# Antibody design review: a thioesterase domain-containing protein

The target was a thioesterase domain-containing protein, with this sequence: MLNSKKIPVKMLSQDAFSSWLGIKILEVEKGRCKVAMTVRKEMLNSMNKAHGGISYSLADTAFGFAANTHGKFAVSIETSINHIEALNEGDYLIAESVIEKVGNKLGFNIVEVKRGDELVALFKGVVYRTNKDWE

The binder was an antibody Fv, which started as: VH: QVQLVQSGAEVKKPGSSVKVSCKASGGKYSSFYISWVRQAPGQGLEWMGGIFALEEKRNYAQKFQGRVTITADESTSTAYMELSSLRSEDTAVYYCARAHLEIGIMLLAYWGRGTLVTVSS VL: DIQMTQSPSTLSASVGDRVTITCRASEGIKYALAWYQQKPGKAPKLLIYKASTLQSGVPSRFSGSRSGTEFTLTISSLQPDDFATYYCQQNNQDYVTFGGGTKVEIK

Predicted complex (target, then binder):
Amino acid sequence: MLNSKKIPVKMLSQDAFSSWLGIKILEVEKGRCKVAMTVRKEMLNSMNKAHGGISYSLADTAFGFAANTHGKFAVSIETSINHIEALNEGDYLIAESVIEKVGNKLGFNIVEVKRGDELVALFKGVVYRTNKDWE
Amino acid sequence: QVQLVQSGAEVKKPGSSVKVSCKASGGKYSSFYISWVRQAPGQGLEWMGGIFALEEKRNYAQKFQGRVTITADESTSTAYMELSSLRSEDTAVYYCARAHLEIGIMLLAYWGRGTLVTVSS
Amino acid sequence: DIQMTQSPSTLSASVGDRVTITCRASEGIKYALAWYQQKPGKAPKLLIYKASTLQSGVPSRFSGSRSGTEFTLTISSLQPDDFATYYCQQNNQDYVTFGGGTKVEIK
Repeated sequence: MLNSKKIPVKMLSQDAFSSWLGIKILEVEKGRCKVAMTVRKEMLNSMNKAHGGISYSLADTAFGFAANTHGKFAVSIETSINHIEALNEGDYLIAESVIEKVGNKLGFNIVEVKRGDELVALFKGVVYRTNKDWE
Repeated sequence: QVQLVQSGAEVKKPGSSVKVSCKASGGKYSSFYISWVRQAPGQGLEWMGGIFALEEKRNYAQKFQGRVTITADESTSTAYMELSSLRSEDTAVYYCARAHLEIGIMLLAYWGRGTLVTVSS
Repeated sequence: DIQMTQSPSTLSASVGDRVTITCRASEGIKYALAWYQQKPGKAPKLLIYKASTLQSGVPSRFSGSRSGTEFTLTISSLQPDDFATYYCQQNNQDYVTFGGGTKVEIK
């Protein structure tokens, strides 16, 4: 089985969307992942705030990476996000998976998105854990 | 505590190359970003480039593009900077510096003591 | 590349003086500005990031501010330990540029 730290790195290397977002992996442990990005000008909506999809995409990445560290391919089947604060160009965001529950077929995660010490979004996700192993 | 240990001082001839090492230890993150910054005698700080070791992503200052190669060995937590085609104006102290990832990838919170490289004929 | 123009290059001051150092970015960098202190023979030390946030362990006599593309480091009452060279640095991009430095000398 691929080393737990190497699975998210492999996933990121093969992910053009996450590369476009500028996502960086700060920390990887089994069942946990911390990722970062900076809000860019092209990510802003008509109100000059980050599109809601930006914080979602960062959180979804942390979620997907964390879920897959257990060695089985895990695919997202349900997600939700609460947007707490508006985000501005140049904001440095960190998403961290903070709670995980792993069953036989389902995995559950809570992800916090922060700007400094400020919680800006709260994400919950569910994965289906397939029988396929990471190589 | 975060610590950065650099290789020792070197004396080089013009036209040769130098490879400086920087071993990183401590901190709570599995990833690290190492920058290389040089300072010629009596001069200011000059960023040369850096590496995000876990992802093996490199950035080089335009001035050094083509002469500098920055690498890392994850298994030993060591970064390397190689500068080729040395000239006398490359005489400087070469620092490695590690980012404080909680506040920004390009924020250089932890520094090595520096490696003096002297280029003379 | 984003250029950082720092002034003055040298500043003479006495203990207790209020010292102000400025740094101008050639284009907008929001709050992506850091200040470093360097003493002779030593590596730089991070003082301030995000233009005005003090790094842990930095005395409160240091402060930073921003007005557009102009950034200011202020030492409210200079102490003997503060005679050093100060550098600004932008971190708004995937590369780093430093200002030319300001040497603060004893008058």

The site centred on target strand residues K24 to V28, K34 and Y92, bordered by helix residues K6, V9 and L12 and loop residue E89. All structures and binding effects described here were computed predictions, not measurements.

Each trial was compared with the reference, the best design up to that point. Binder residues are marked heavy-chain or light-chain, and numbering is sequential along each chain.

## 1. Heavy-chain 100 and light-chain 93

The changes were H to D at heavy-chain position 100 (CDR-H3) and Q to N at light-chain position 93 (CDR-L3). Neither original residue contacted the target consistently. The variant scored above the starting design and became the reference. Neither replacement made steady contact, and heavy-chain K28 now lay near the similarly charged target K34, so the contacts did not explain the gain.

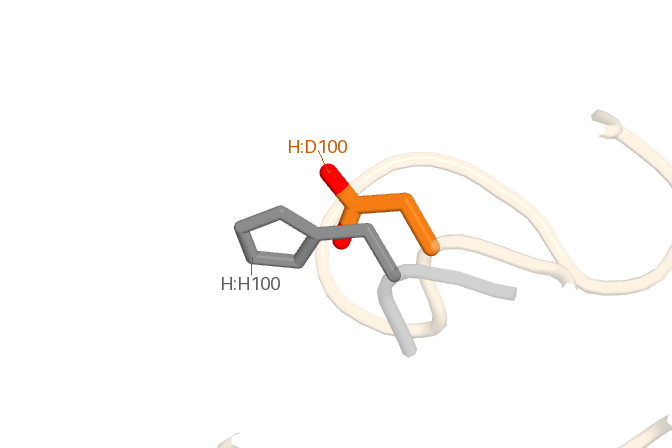
Heavy-chain H to D at position 100, with the old side chain gray and the new orange; target residues, otherwise blue, are too distant to appear. Each close-up shows one of several predicted models, with close polar atoms joined by dashes; the text goes by what most predictions agree on, which may be fewer bonds.

## 2. Light-chain 52

S to N at light-chain position 52 altered a CDR-L2 residue with no lasting target contact. The score was essentially unchanged, and the reference stayed. Asparagine found no partner either.

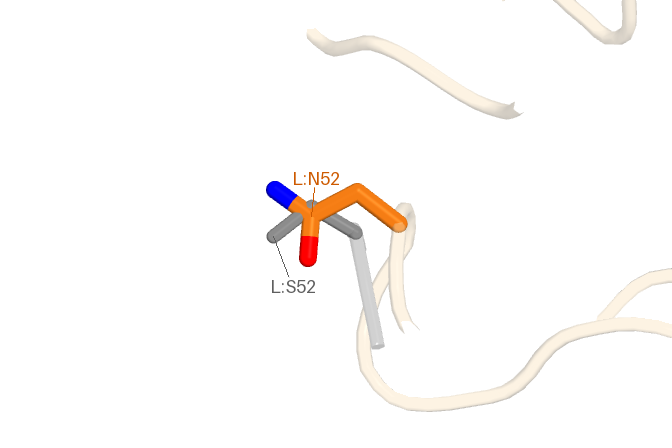
Light-chain S to N at position 52, with no target residue close enough to draw.

## 3. Heavy-chain 31 and 52

The heavy chain took S to N at position 31 (CDR-H1) and F to D at position 52 (CDR-H2). Serine had hydrogen-bonded to the backbone of target I25 and L26, and phenylalanine had rested against target K24. The pair scored level with the reference and was not kept.

Asparagine preserved serine's contacts, while aspartate only grazed K24. Heavy-chain E55, E74 and I105 lost contacts with target I25, K6 and Y92, respectively. Why these losses cost so little was unclear.

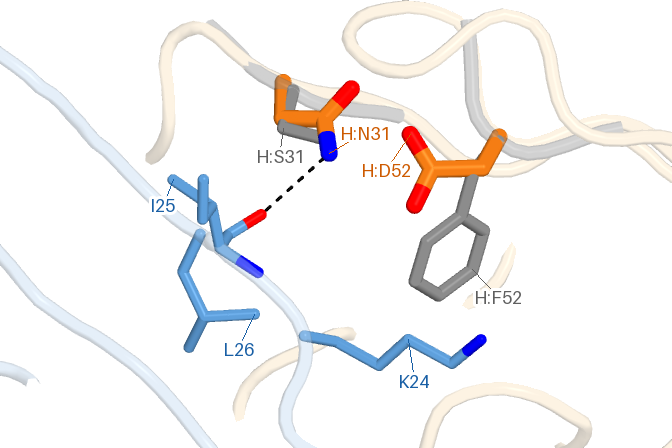
Heavy-chain S to N at position 31 and F to D at position 52, with target K24, I25 and L26.

## 4. Heavy-chain 29 and light-chain 31

Y to D at heavy-chain position 29 (CDR-H1) accompanied Y to F at light-chain position 31 (CDR-L1). The heavy-chain tyrosine had lain against target L26, E27 and K34, hydrogen-bonding to K34; the light-chain one had brushed target E89. The modelled interaction got weaker. Neither replacement held a contact, and the lost packing probably outweighed a salt bridge gained between heavy-chain E102 and target K34.

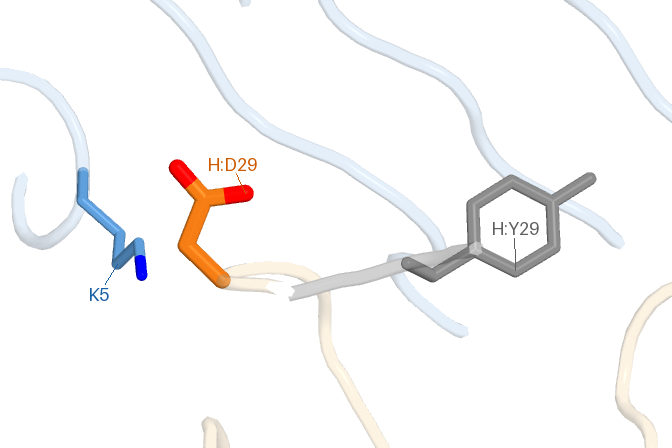
Heavy-chain Y to D at position 29 near target K5, with the old binder laid onto the new pose.

## 5. Light-chain 30 and 96

The light chain took K to S at position 30 (CDR-L1) and V to L at position 96 (CDR-L3). Lysine had packed against target E89 and formed a salt bridge with it; valine had no steady contact. This pair was expected to help and became the reference.

Serine stayed against E89 and hydrogen-bonded to it, while leucine remained unengaged. A short hydroxyl side chain may have met the carboxylate with less loss of flexibility than lysine, although neither change was tested alone.

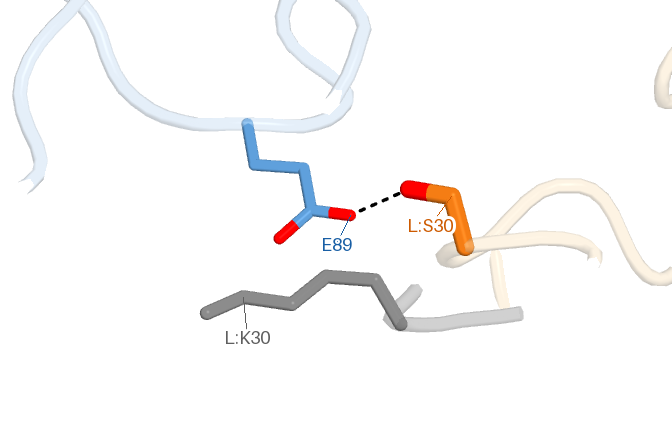
Light-chain K to S at position 30, with target E89.

## 6. Heavy-chain 29 and light-chain 31

This trial combined Y to P at heavy-chain position 29 with Y to D at light-chain position 31. The first ring had covered target L26, E27 and K34, and the second had leaned on target E89. The variant scored far below the reference. Both sets of contacts vanished, and heavy-chain E102 approached the likewise negative target E27. Proline may also have distorted its loop, and E89 may have repelled the aspartate.

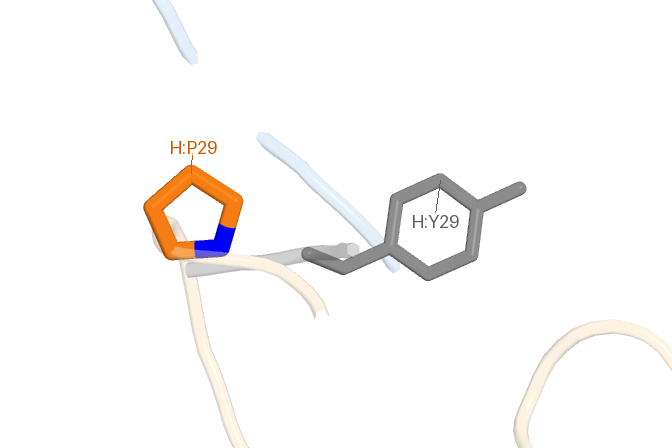
Heavy-chain Y to P at position 29, with the old binder overlaid on the new pose and no target residue nearby.

## 7. Heavy-chain 29 and light-chain 94

Y to I at heavy-chain position 29 came with D to Y at light-chain position 94 (CDR-L3). The original tyrosine had contacted target L26, E27 and K34, and the aspartate had formed a salt bridge with target K24. The result was far inferior by the score. No reliable pose emerged, so the new contacts were unknown. Removing ring packing and a charge pair together was a plausible cause.

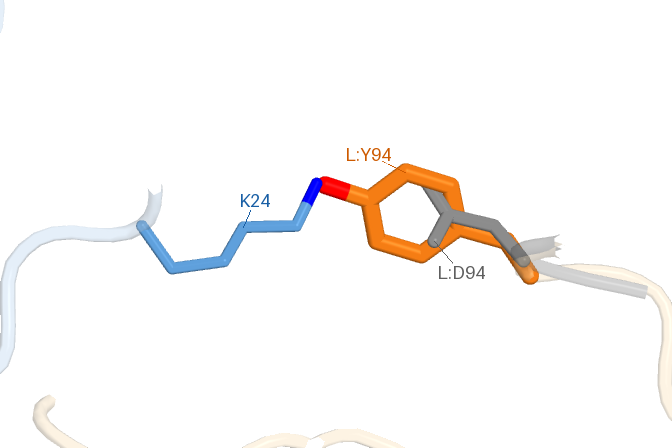
Light-chain D to Y at position 94 near target K24, with the variant laid onto the earlier pose.

## 8. Heavy-chain 52 and 104

The heavy-chain changes were F to R at position 52 and G to S at position 104 (CDR-H3). Phenylalanine had packed against target K24, and glycine had skimmed target Y92. The modelled interaction stayed about the same, so the reference was retained.

Arginine still lay against K24 despite their shared charge, and serine only skimmed Y92. Heavy-chain S31 lost its packing on target L26 but hydrogen-bonded differently to its backbone. Heavy-chain K57 no longer sat near K24, perhaps offsetting the added repulsion.

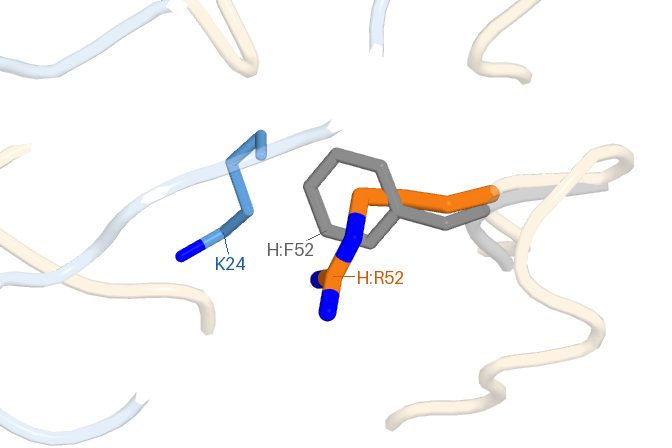
Heavy-chain F to R at position 52, with target K24.

## 9. Heavy-chain 29

Y to L at heavy-chain position 29 replaced the ring lying across target L26, E27 and K34. This single change was expected to hurt. Leucine held no contact, and heavy-chain S31 lost its packing and backbone hydrogen bond with L26. Hydrophobicity alone seemed insufficient to keep CDR-H1 seated.

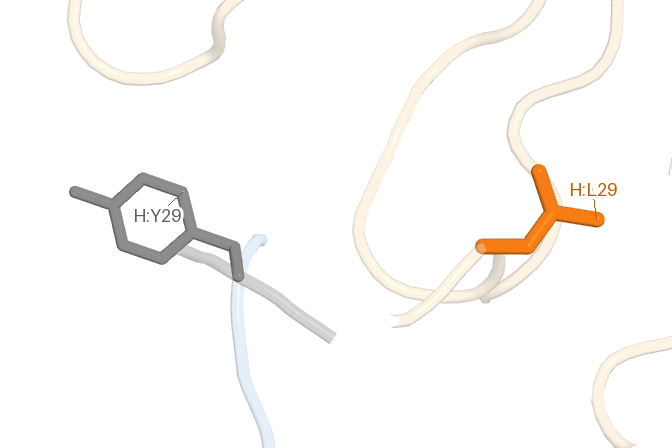
Heavy-chain Y to L at position 29, with the old binder overlaid on the new pose and no target residue in range.

## 10. Heavy-chain 30 and light-chain 50

S to Y at heavy-chain position 30 (CDR-H1) was paired with K to Y at light-chain position 50 (CDR-L2). Serine had lightly touched target L26 and E27; lysine had formed a salt bridge with target D91. The pair scored below the reference. The new heavy-chain ring merely brushed L26, and the light-chain ring settled against target Y92, which may not have compensated for the lost salt bridge.

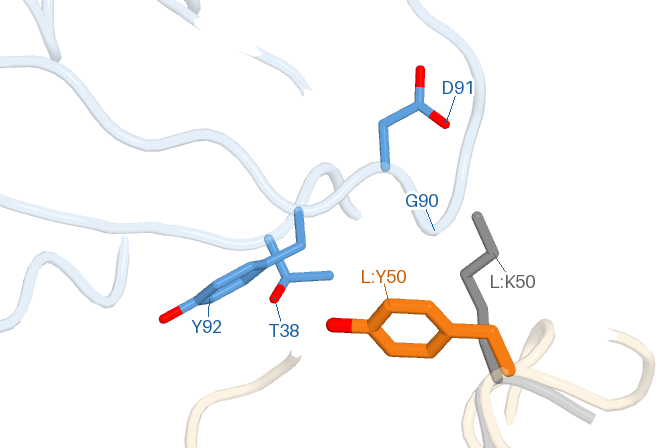
Light-chain K to Y at position 50, with target T38, G90, D91 and Y92.

## 11. Heavy-chain 29 and 56

The heavy chain received Y to W at position 29 and E to W at position 56 (CDR-H2). Tyrosine had rested on target L26, E27 and K34, while glutamate had just reached target K6. The modelled interaction weakened. Neither tryptophan engaged the target steadily, and heavy-chain E102 came near E27's negative charge. The larger rings may have fitted poorly.

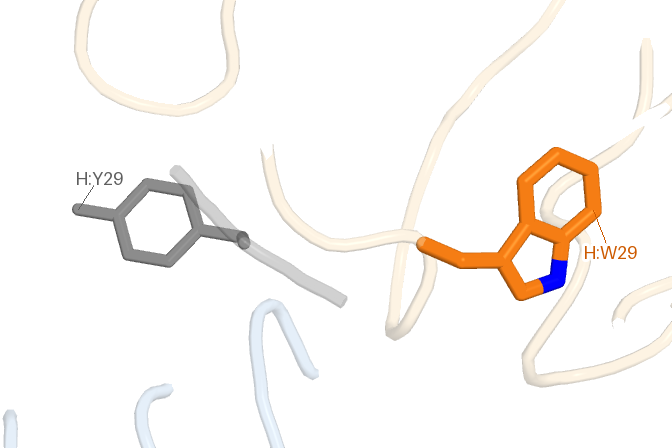
Heavy-chain Y to W at position 29, with the old binder laid onto the new pose and no target residue nearby.

## 12. Heavy-chain 29 and 104

Y to G at heavy-chain position 29 was combined with G to R at heavy-chain position 104. The former position had packed against target L26, E27 and K34; the latter had grazed target Y92. By the score, the variant was inferior. The new glycine only brushed E27, and arginine's hydrogen bond to target T38 apparently did not make up for the missing ring.

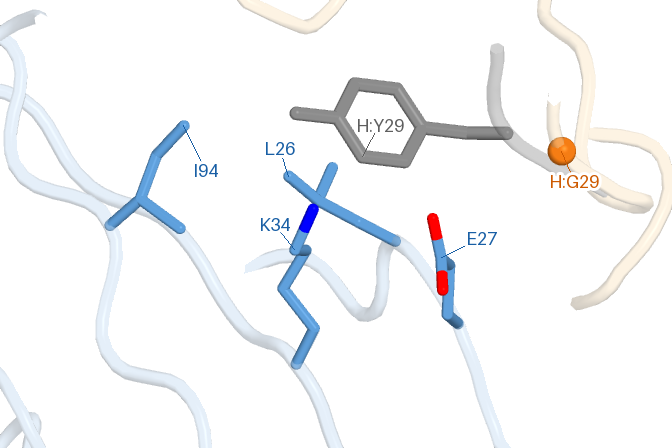
Heavy-chain Y to G at position 29, with target L26, E27, K34 and I94.

## 13. Heavy-chain 29 and 55

The heavy-chain changes were Y to V at position 29 and E to F at position 55 (CDR-H2). Tyrosine had covered target L26, E27 and K34, and glutamate had hydrogen-bonded to target I25's backbone. Together they were expected to hurt greatly. The complex could not be modelled with confidence. Valine's short reach and the phenyl ring's inability to replace that hydrogen bond may both have contributed.

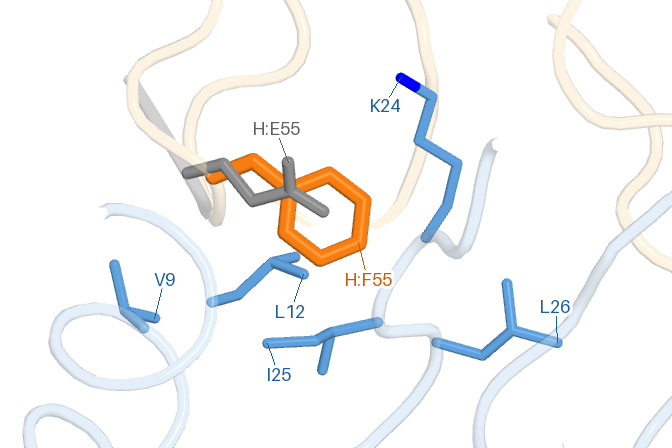
Heavy-chain E to F at position 55, laid onto the earlier pose, with target V9, L12, K24, I25 and L26.

## 14. Heavy-chain 29

Y to R at heavy-chain position 29 exchanged the side chain contacting target L26, E27 and K34. The variant scored about even with the reference and was not adopted. Arginine made no lasting contact, leaving this tolerance unexplained.

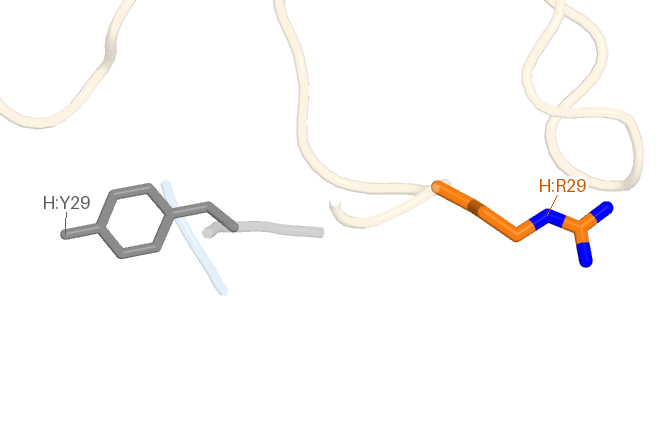
Heavy-chain Y to R at position 29, with the old binder overlaid on the new pose and no target residue in range.

## 15. Heavy-chain 101

L to F at heavy-chain position 101 altered a CDR-H3 residue that had packed against target L26 and made a backbone hydrogen bond to target Y92. The modelled interaction got stronger, and this became the reference. Phenylalanine kept both contacts, while heavy-chain I105 gained packing against target A36. The broader ring probably seated the loop better on this hydrophobic patch.

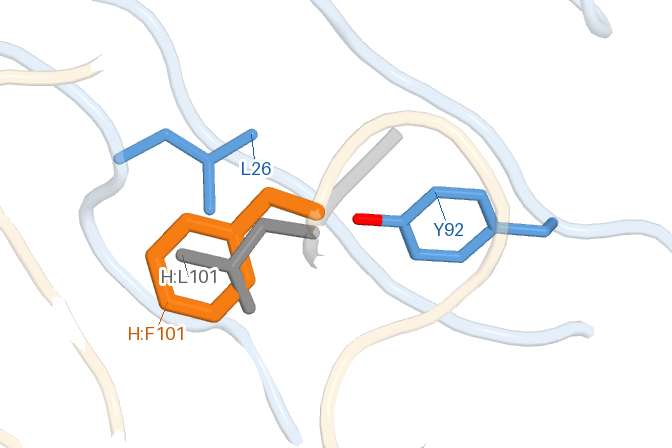
Heavy-chain L to F at position 101, with target L26 and Y92.

## 16. Heavy-chain 52 and light-chain 52

F to N at heavy-chain position 52 accompanied S to N at light-chain position 52. Phenylalanine had lain against target K24; serine had no steady partner. The variant scored below the reference.

The heavy-chain asparagine only grazed target I25, the light-chain one stayed unengaged, and heavy-chain I105 lost target A36. Because the light-chain change was neutral in trial 2, the heavy-chain change was the likelier cause. Ring loss alone was an incomplete explanation, however, since trial 3 had tolerated aspartate there in a different background.

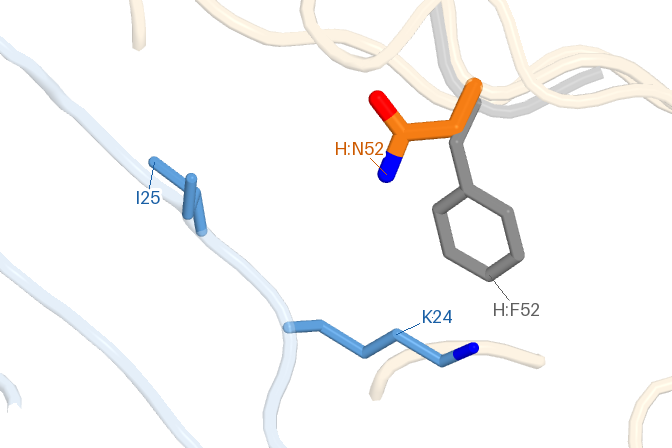
Heavy-chain F to N at position 52, with target K24 and I25.

## The resulting design

The best design came from trial 15: VH: QVQLVQSGAEVKKPGSSVKVSCKASGGKYSSFYISWVRQAPGQGLEWMGGIFALEEKRNYAQKFQGRVTITADESTSTAYMELSSLRSEDTAVYYCARADFEIGIMLLAYWGRGTLVTVSS VL: DIQMTQSPSTLSASVGDRVTITCRASEGISYALAWYQQKPGKAPKLLIYKASTLQSGVPSRFSGSRSGTEFTLTISSLQPDDFATYYCQQNNNDYLTFGGGTKVEIK

It carried heavy-chain D100 and F101 with light-chain S30, N93 and L96. It scored far above the start, and its interface was predicted with confidence.

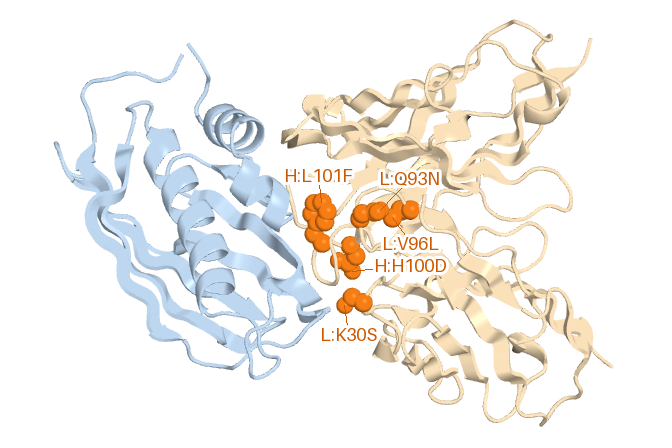
The whole complex, with the target pale blue, the binder pale orange and side chains differing from the start as orange spheres.

## What the predictions favored

At the centre, the predictions favored aromatic packing around target L26, supplied by heavy-chain F101 and Y29. F101 was the only gain traced to a single change. Every variant replacing Y29 scored lower except arginine, although only leucine and arginine were tested alone. Heavy-chain S31 and E55 hydrogen-bonded to the target's strand backbone, while heavy-chain F52, L54 and I105 added hydrophobic packing, with position 52 tolerating some substitutions.

Around the edge, they favored complementary polar groups: a small hydrogen-bond donor at light-chain 30 for target E89, an acid at light-chain 94 for target K24, and possibly lysine at light-chain 50. These preferences rested on paired changes.

The predictions argued against small, aliphatic or oversized residues at heavy-chain 29, and against trading salt bridges or backbone hydrogen bonds for aromatic bulk.